# A nanobody against a Bathyarchaeota CARD domain

The binder covers a helical surface of a CARD domain-containing protein from Candidatus Bathyarchaeota, where arginines and aspartates lie among hydrophobic side chains. All structures and binding changes here are computed, not measured.

Target: MAKSRRQLIRELAEELDIVDEMFDVLLEILEEKGLLNRDDFDRRLRERLNRLANLRSLREVAGEYEGKGD

Starting nanobody: QVQLQESGGGLVQPGGSLRLSCAASGDIVRILATGWYRQAPGHQRELVAVKYSVFSTDYTESVKGRFTISRDNARKMVYLQMNSLKPEDTAVYYCNALALVFVGDSVEAENYWGQGTQVTVSS

Numbering is sequential along each chain, not by antibody convention. Mutations are always in the binder, and each trial is compared with the parent, the best design so far.

## 1. R30Y, F102G

In CDR1, Arg30 touches target Ala13 and Leu16 and forms salt bridges with Asp17 and Asp20. In CDR3, Phe102 lies against target Arg6, Ile9 and Arg10. The mutations greatly reduce predicted binding, and no reliable pose emerges. Losing both a charge and a packing ring is the likely cause.

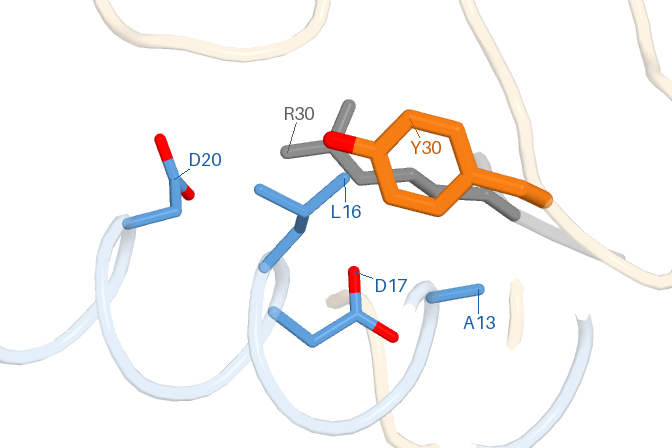
R30Y near target Ala13, Leu16, Asp17 and Asp20, with the old side chain gray, the new orange and target residues blue. Each close-up shows one of several predicted models, with close polar atoms joined by dashes; the text follows the consensus of the predictions, so the two can differ.

## 2. D27Q, S53G, F55M, F102W

Binder Asp27 pairs with target Arg10. In CDR2, Ser53 grazes target Asp20, and Phe55 rests on Leu45, Arg46 and Leu49. Phe102 covers target Ile9. The computed verdict is an impaired binder. Without a dependable pose, the cause is unclear.

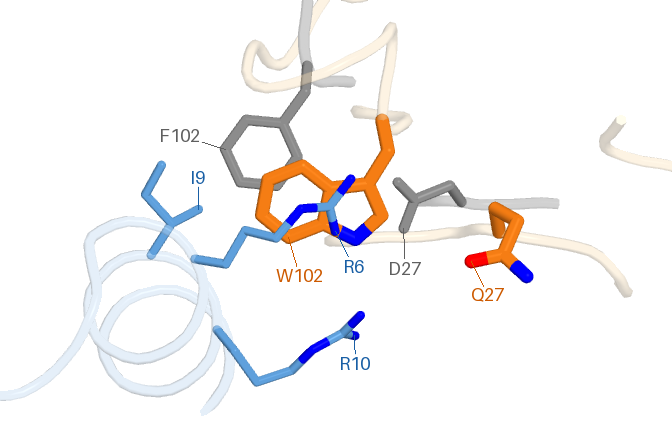
F102W and D27Q near target Arg6, Ile9 and Arg10.

## 3. S56L, L98R

Binder Ser56 touches target Arg38 and hydrogen-bonds to Asp42, while Leu98 has no stable contact. The model expects improved binding, and this variant becomes the parent.

The binder shifts, setting Leu56 against target Asp42, Leu45 and Arg46, and Val54 against Asp20 and Asp24. Arg98 makes no steady contact, so leucine's added nonpolar packing is the likelier explanation, though it is not tested alone.

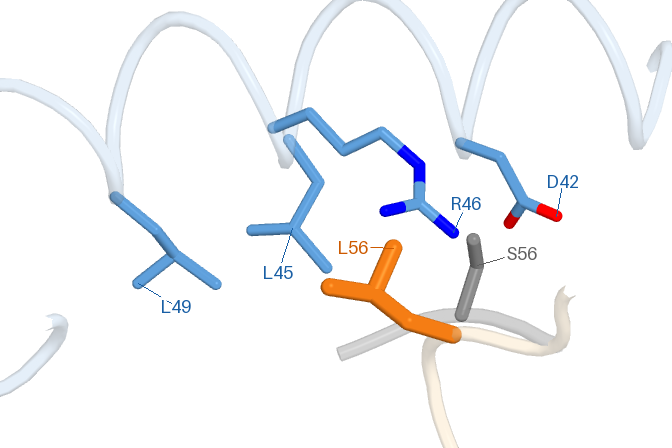
S56L with target Asp42, Leu45, Arg46 and Leu49, the old binder overlaid on the new pose.

## 4. F102Y, G104Y

Binder Phe102 covers target Arg6, Ile9 and Arg10, and the Gly104 backbone bonds to Arg6. The prediction is unfavorable. Tyr104 keeps that bond, and Tyr102 gains one to the Arg6 backbone but leaves Ile9 and Arg10. The hydrogen bond may not repay the lost packing.

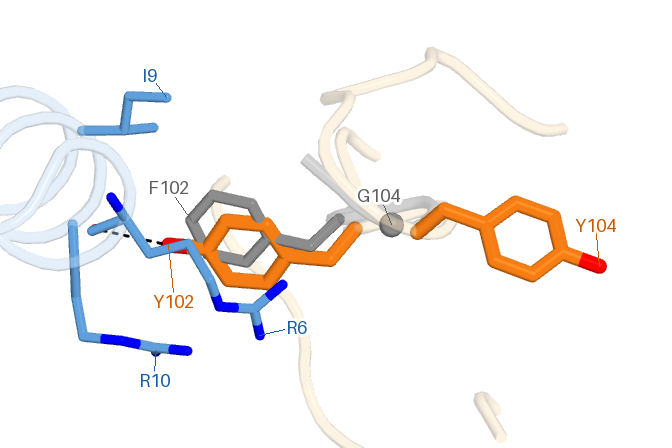
F102Y and G104Y near target Arg6, Ile9 and Arg10.

## 5. V54P, T57R

Binder Val54 contacts target Asp20, Asp24 and Arg38, while Thr57 brushes Asp42 and Arg46. Predicted affinity is conserved, and the parent stays. Pro54 makes only light contact, and Arg57 pairs with target Asp42 but approaches the like-charged Arg38. Gains and losses may cancel.

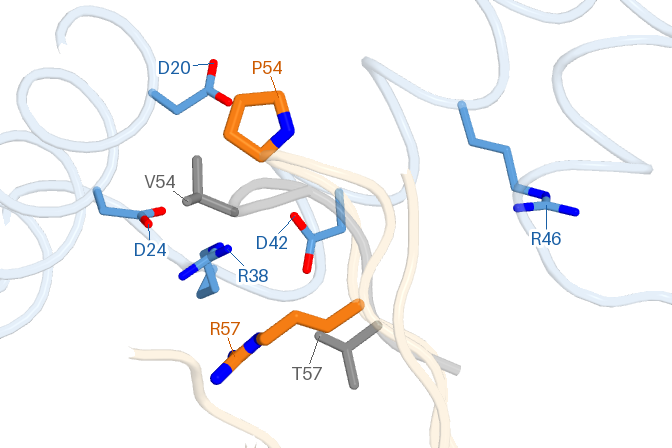
V54P and T57R near target Asp20, Asp24, Arg38, Asp42 and Arg46.

## 6. Y52E, L56E, T57G, F102D

Binder Leu56 and Phe102 pack around target Leu45 and Ile9, respectively; Tyr52 and Thr57 contribute little contact. The mutations make predicted binding weaker. In a shifted pose, Glu56 meets target Arg38 and Asp42, and Asp102 pairs with Arg5. Acids seem poor substitutes for hydrophobic packing, even near arginines.

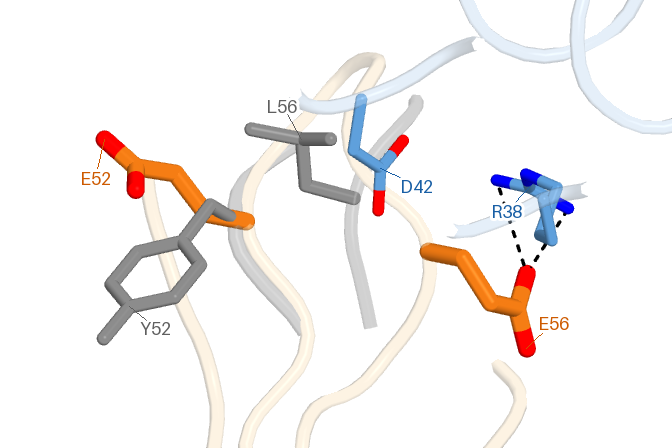
L56E and Y52E with target Arg38 and Asp42, the old binder overlaid on the new pose.

## 7. R30Y, V54P, L56S, F102G

Binder Arg30 pairs with target Asp17 and Asp20, while Val54, Leu56 and Phe102 pack near Asp24, Leu45 and Ile9, respectively. Modelled binding falls sharply, with no trustworthy pose. The mutations shared with trial 1 could account for this.

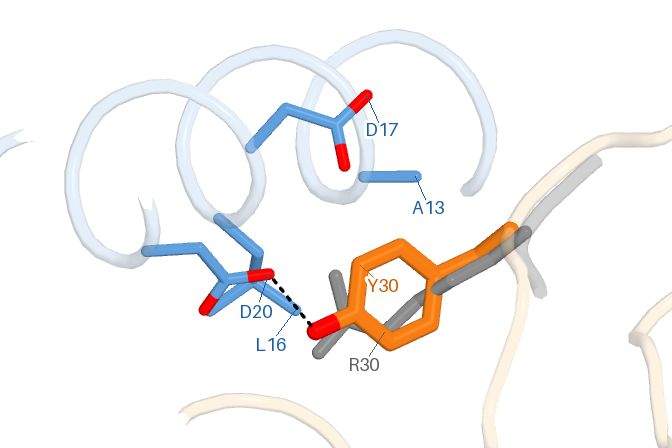
R30Y near target Ala13, Leu16, Asp17 and Asp20.

## 8. R30G, V54H, L56W, S106Y

These replace the binder's arginine at target Asp17 and Asp20, its valine at Asp24, its leucine at Leu45 and a serine skimming Arg5. The computed verdict is a badly impaired binder, which the model cannot place reliably. Lost salt bridges and a crowded CDR2 are both plausible causes.

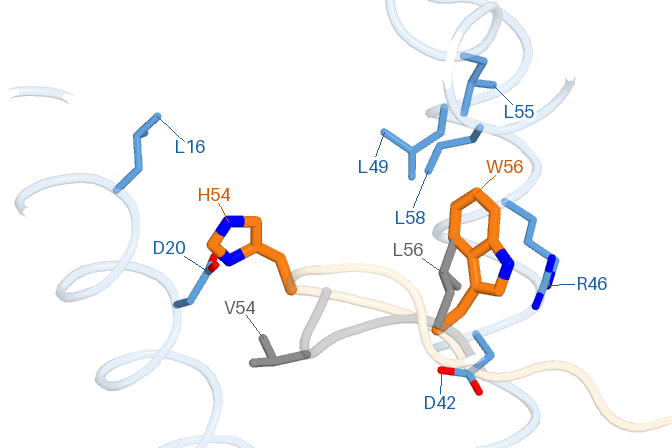
V54H and L56W overlaid on the parent's pose, near target Asp20, Asp42, Arg46 and Leu49.

## 9. V29P, R30K, G104F, D105R

Binder Val29 grazes target Ile9 and Ala13, and Arg30 pairs with Asp17 and Asp20. The Gly104 and Asp105 backbones bond to target Arg6 and Arg5. The model expects greatly diminished binding and finds no convincing pose. Proline may distort CDR1, or the target's arginines may repel Arg105.

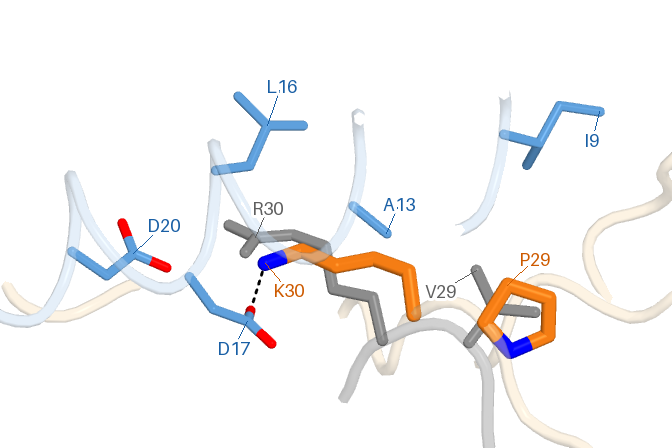
R30K and V29P near target Ile9, Ala13, Leu16, Asp17 and Asp20.

## 10. R30K, Y52N

Binder Arg30 again starts against target Leu16, Asp17 and Asp20, and Tyr52 has no lasting contact. The prediction is neutral, so the parent stays. Lys30 keeps both salt bridges despite a shift in pose. Either positive residue seems to serve, which points to the other mutations in trial 9.

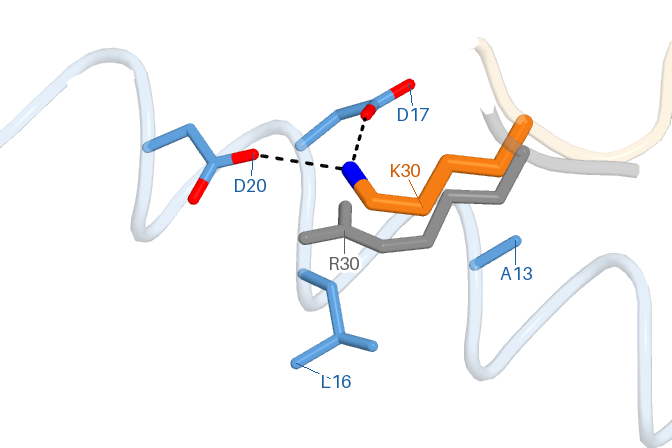
R30K near target Ala13, Leu16, Asp17 and Asp20.

## 11. R30K, T34S, V54P, F55V

Binder Arg30 and Val54 sit at the target's aspartates around Asp20, and Thr34 has no steady contact. Phe55 now lies on target Phe23, Leu27, Phe41 and Leu45. Predicted affinity is greatly improved, making this the new parent.

Lys30 retains the salt bridges, Pro54 meets target Phe23, and Val55 contacts Phe23, Leu27 and Phe41. The binder shifts, adding hydrogen bonds from Ser53 and framework Arg71 to target Asp20, and from Thr57 to Asp42. A compact, stiffer loop tip may seat better, but no mutation can be credited alone.

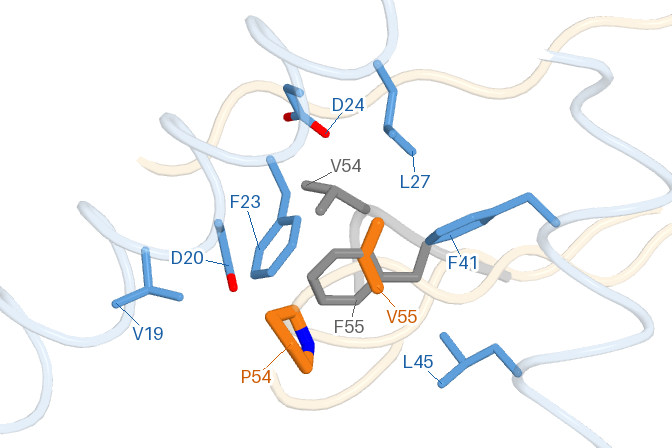
F55V and V54P near target Asp20, Phe23, Leu27, Phe41 and Leu45.

## 12. V55F, D105L

Binder Val55 occupies the target's Phe23, Leu27 and Phe41 patch, and the Asp105 backbone bonds to Arg5. The mutations make modelled binding weaker. Phe55 trades target Leu27 for Leu45, Pro54 leaves Phe23, and Thr57 loses its backbone bonds. Leu105 only skims target Arg5. The larger ring probably displaces CDR2.

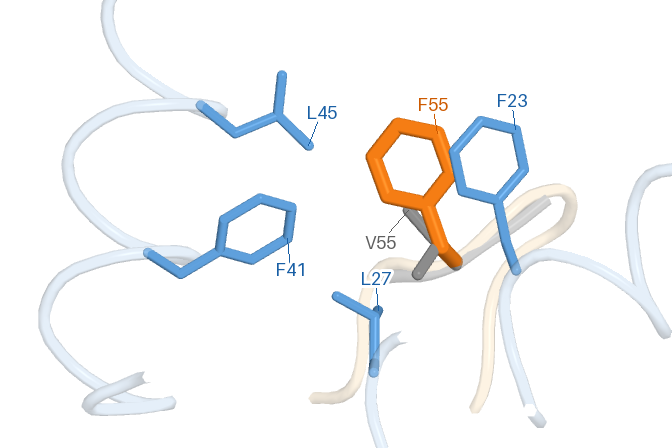
V55F with target Phe23, Leu27, Phe41 and Leu45, the old binder overlaid on the new pose.

## 13. P54F, V55W

Binder Pro54 and Val55 both rest on target Phe23. Predicted binding is greatly reduced. Phe54 moves to target Leu58, and Trp55 spreads across Val19, Asp20, Phe23 and Leu27. Thr57, Arg71 and Asn73 of the binder lose hydrogen bonds, suggesting that the added bulk unseats it.

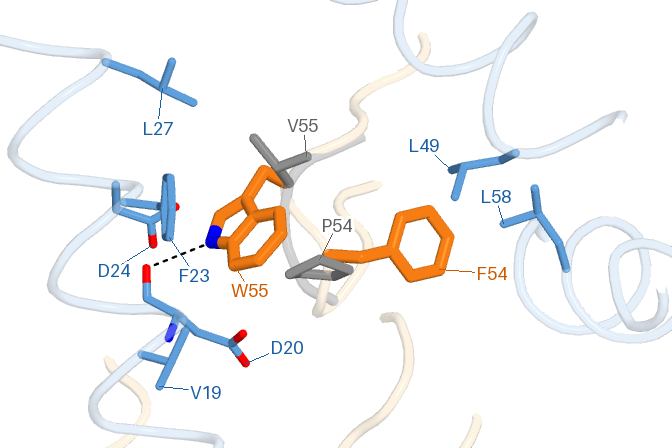
V55W and P54F with target Val19, Phe23, Leu27 and Leu58, the old binder overlaid on the new pose.

## 14. K30R, V55L, L56F, V107L

Binder Lys30 pairs with target Asp17 and Asp20, while Val55, Leu56 and Val107 pack at Phe23, Leu45 and Ile9, respectively. The computed verdict is an impaired binder. Arg30 keeps the salt bridges and Phe56 reaches target Leu49, but Leu55 loses Leu27 and Leu107 hardly meets Ile9. Larger side chains again seem to fit less well.

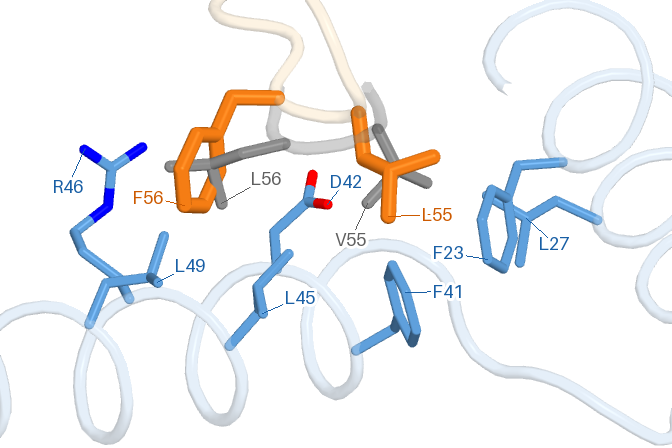
V55L and L56F near target Phe23, Leu27, Phe41, Leu45 and Leu49.

## 15. K30R, P54V, V55F, L56S

These restore starting residues where the parent contacts target Asp17, Asp20, Phe23 and Leu45. The model expects much weaker binding. Val54 and Ser56 make only glancing contact, Phe55 misses target Leu27, and binder Ser53, Arg71 and Asn73 lose hydrogen bonds. T34S and L98R remain, so they appear insufficient by themselves.

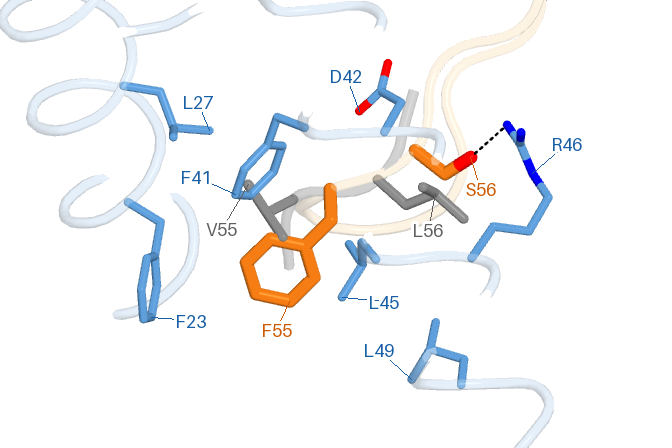
V55F and L56S near target Phe23, Leu27, Phe41, Asp42 and Leu45.

## 16. K30R, P54V

Binder Lys30 pairs with target Asp17 and Asp20, and Pro54 touches Phe23. The prediction is unfavorable. Arg30 preserves the salt bridges, but Val54 moves to target Leu49, and binder Ser53, Thr57 and Arg71 lose hydrogen bonds. Proline probably matters here, although it brings no gain in trial 5, where its neighbors are Phe55 and Arg57.

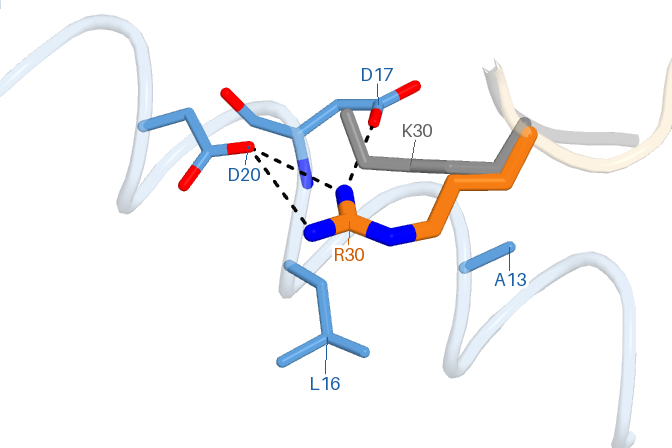
K30R with target Ala13, Leu16, Asp17 and Asp20, the old binder overlaid on the new pose.

## 17. D27E, S53D, D58Y, G104L

Binder Asp27 and Asp58 pair with target Arg10 and Arg46, while Ser53 and Gly104 hydrogen-bond to Asp20 and Arg6. Predicted affinity is severely compromised. Glu27 and Leu104 keep their predecessors' contacts. Asp53, however, faces the negative target Asp20, and Tyr58 gives up the salt bridge, so electrostatics is the likely problem.

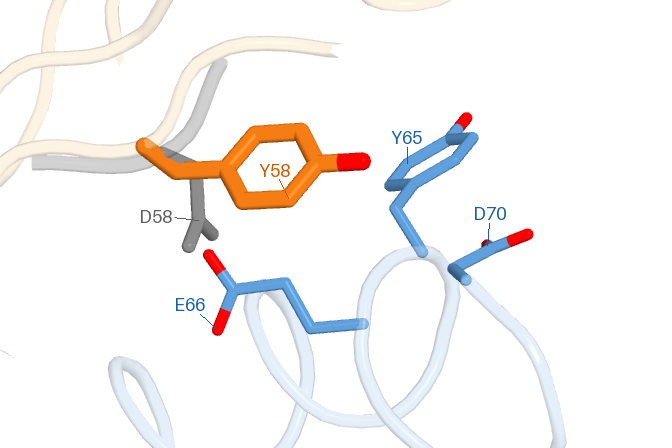
D58Y with target Tyr65, Glu66 and Asp70, the old binder overlaid on the new pose.

## 18. D27L, D105Y

Binder Asp27 pairs with target Arg10, and the Asp105 backbone bonds to Arg5. Predicted binding is essentially no different, and the parent stays. Both new residues merely brush those arginines, while binder Lys51 gains a salt bridge to target Asp24. The lost contacts seem dispensable or compensated, which makes V55F the likelier cause in trial 12.

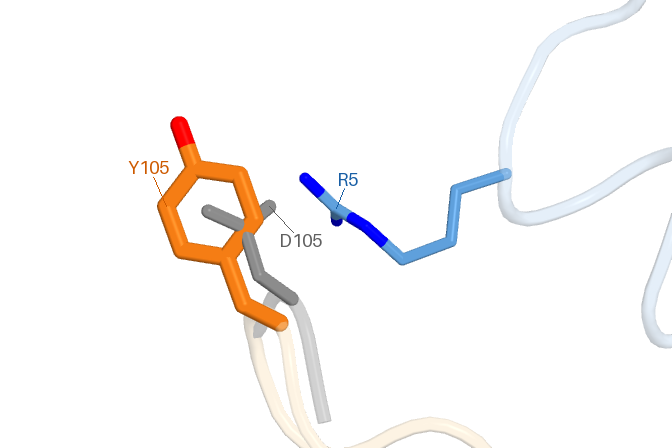
D105Y near target Arg5.

## What the predictions favor

The best design comes from trial 11 and carries R30K, T34S, V54P, F55V, S56L and L98R. It is predicted to bind far better than the start, with moderate confidence in the modelled interface.

Final nanobody: QVQLQESGGGLVQPGGSLRLSCAASGDIVKILASGWYRQAPGHQRELVAVKYSPVLTDYTESVKGRFTISRDNARKMVYLQMNSLKPEDTAVYYCNARALVFVGDSVEAENYWGQGTQVTVSS

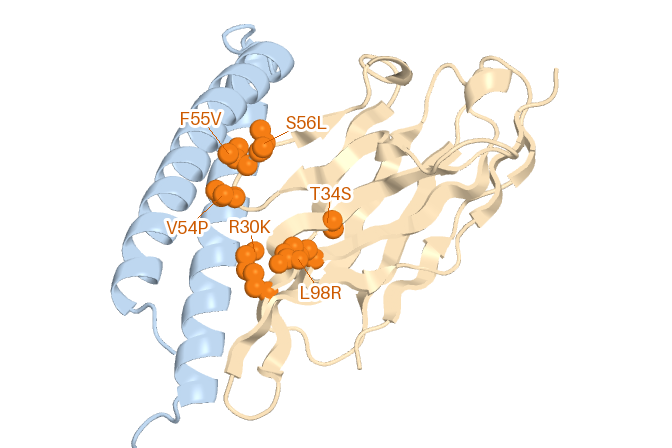
The final complex, with the target pale blue, the binder pale orange and side chains that differ from the start as orange spheres.

The predictions favor a compact, nonpolar CDR2 tip: Pro54 and Val55 on the target's Phe23, Leu27 and Phe41 patch, and Leu56 against its Leu45. In CDR3, they favor keeping Phe102 and Val107 over target Ile9.

The target's acidic stretch of Asp17, Asp20 and Asp24 suits positive charges and hydrogen-bond donors, supplied by binder Lys30, Ser53, Arg71 and Asn73. Binder Asp58 complements target Arg46, while positions 27 and 105 appear more tolerant.

Judging from mutations tested in combination, avoid extra bulk at binder positions 54 to 56, an acid at 53, an uncharged residue at 30 and replacement of Phe102.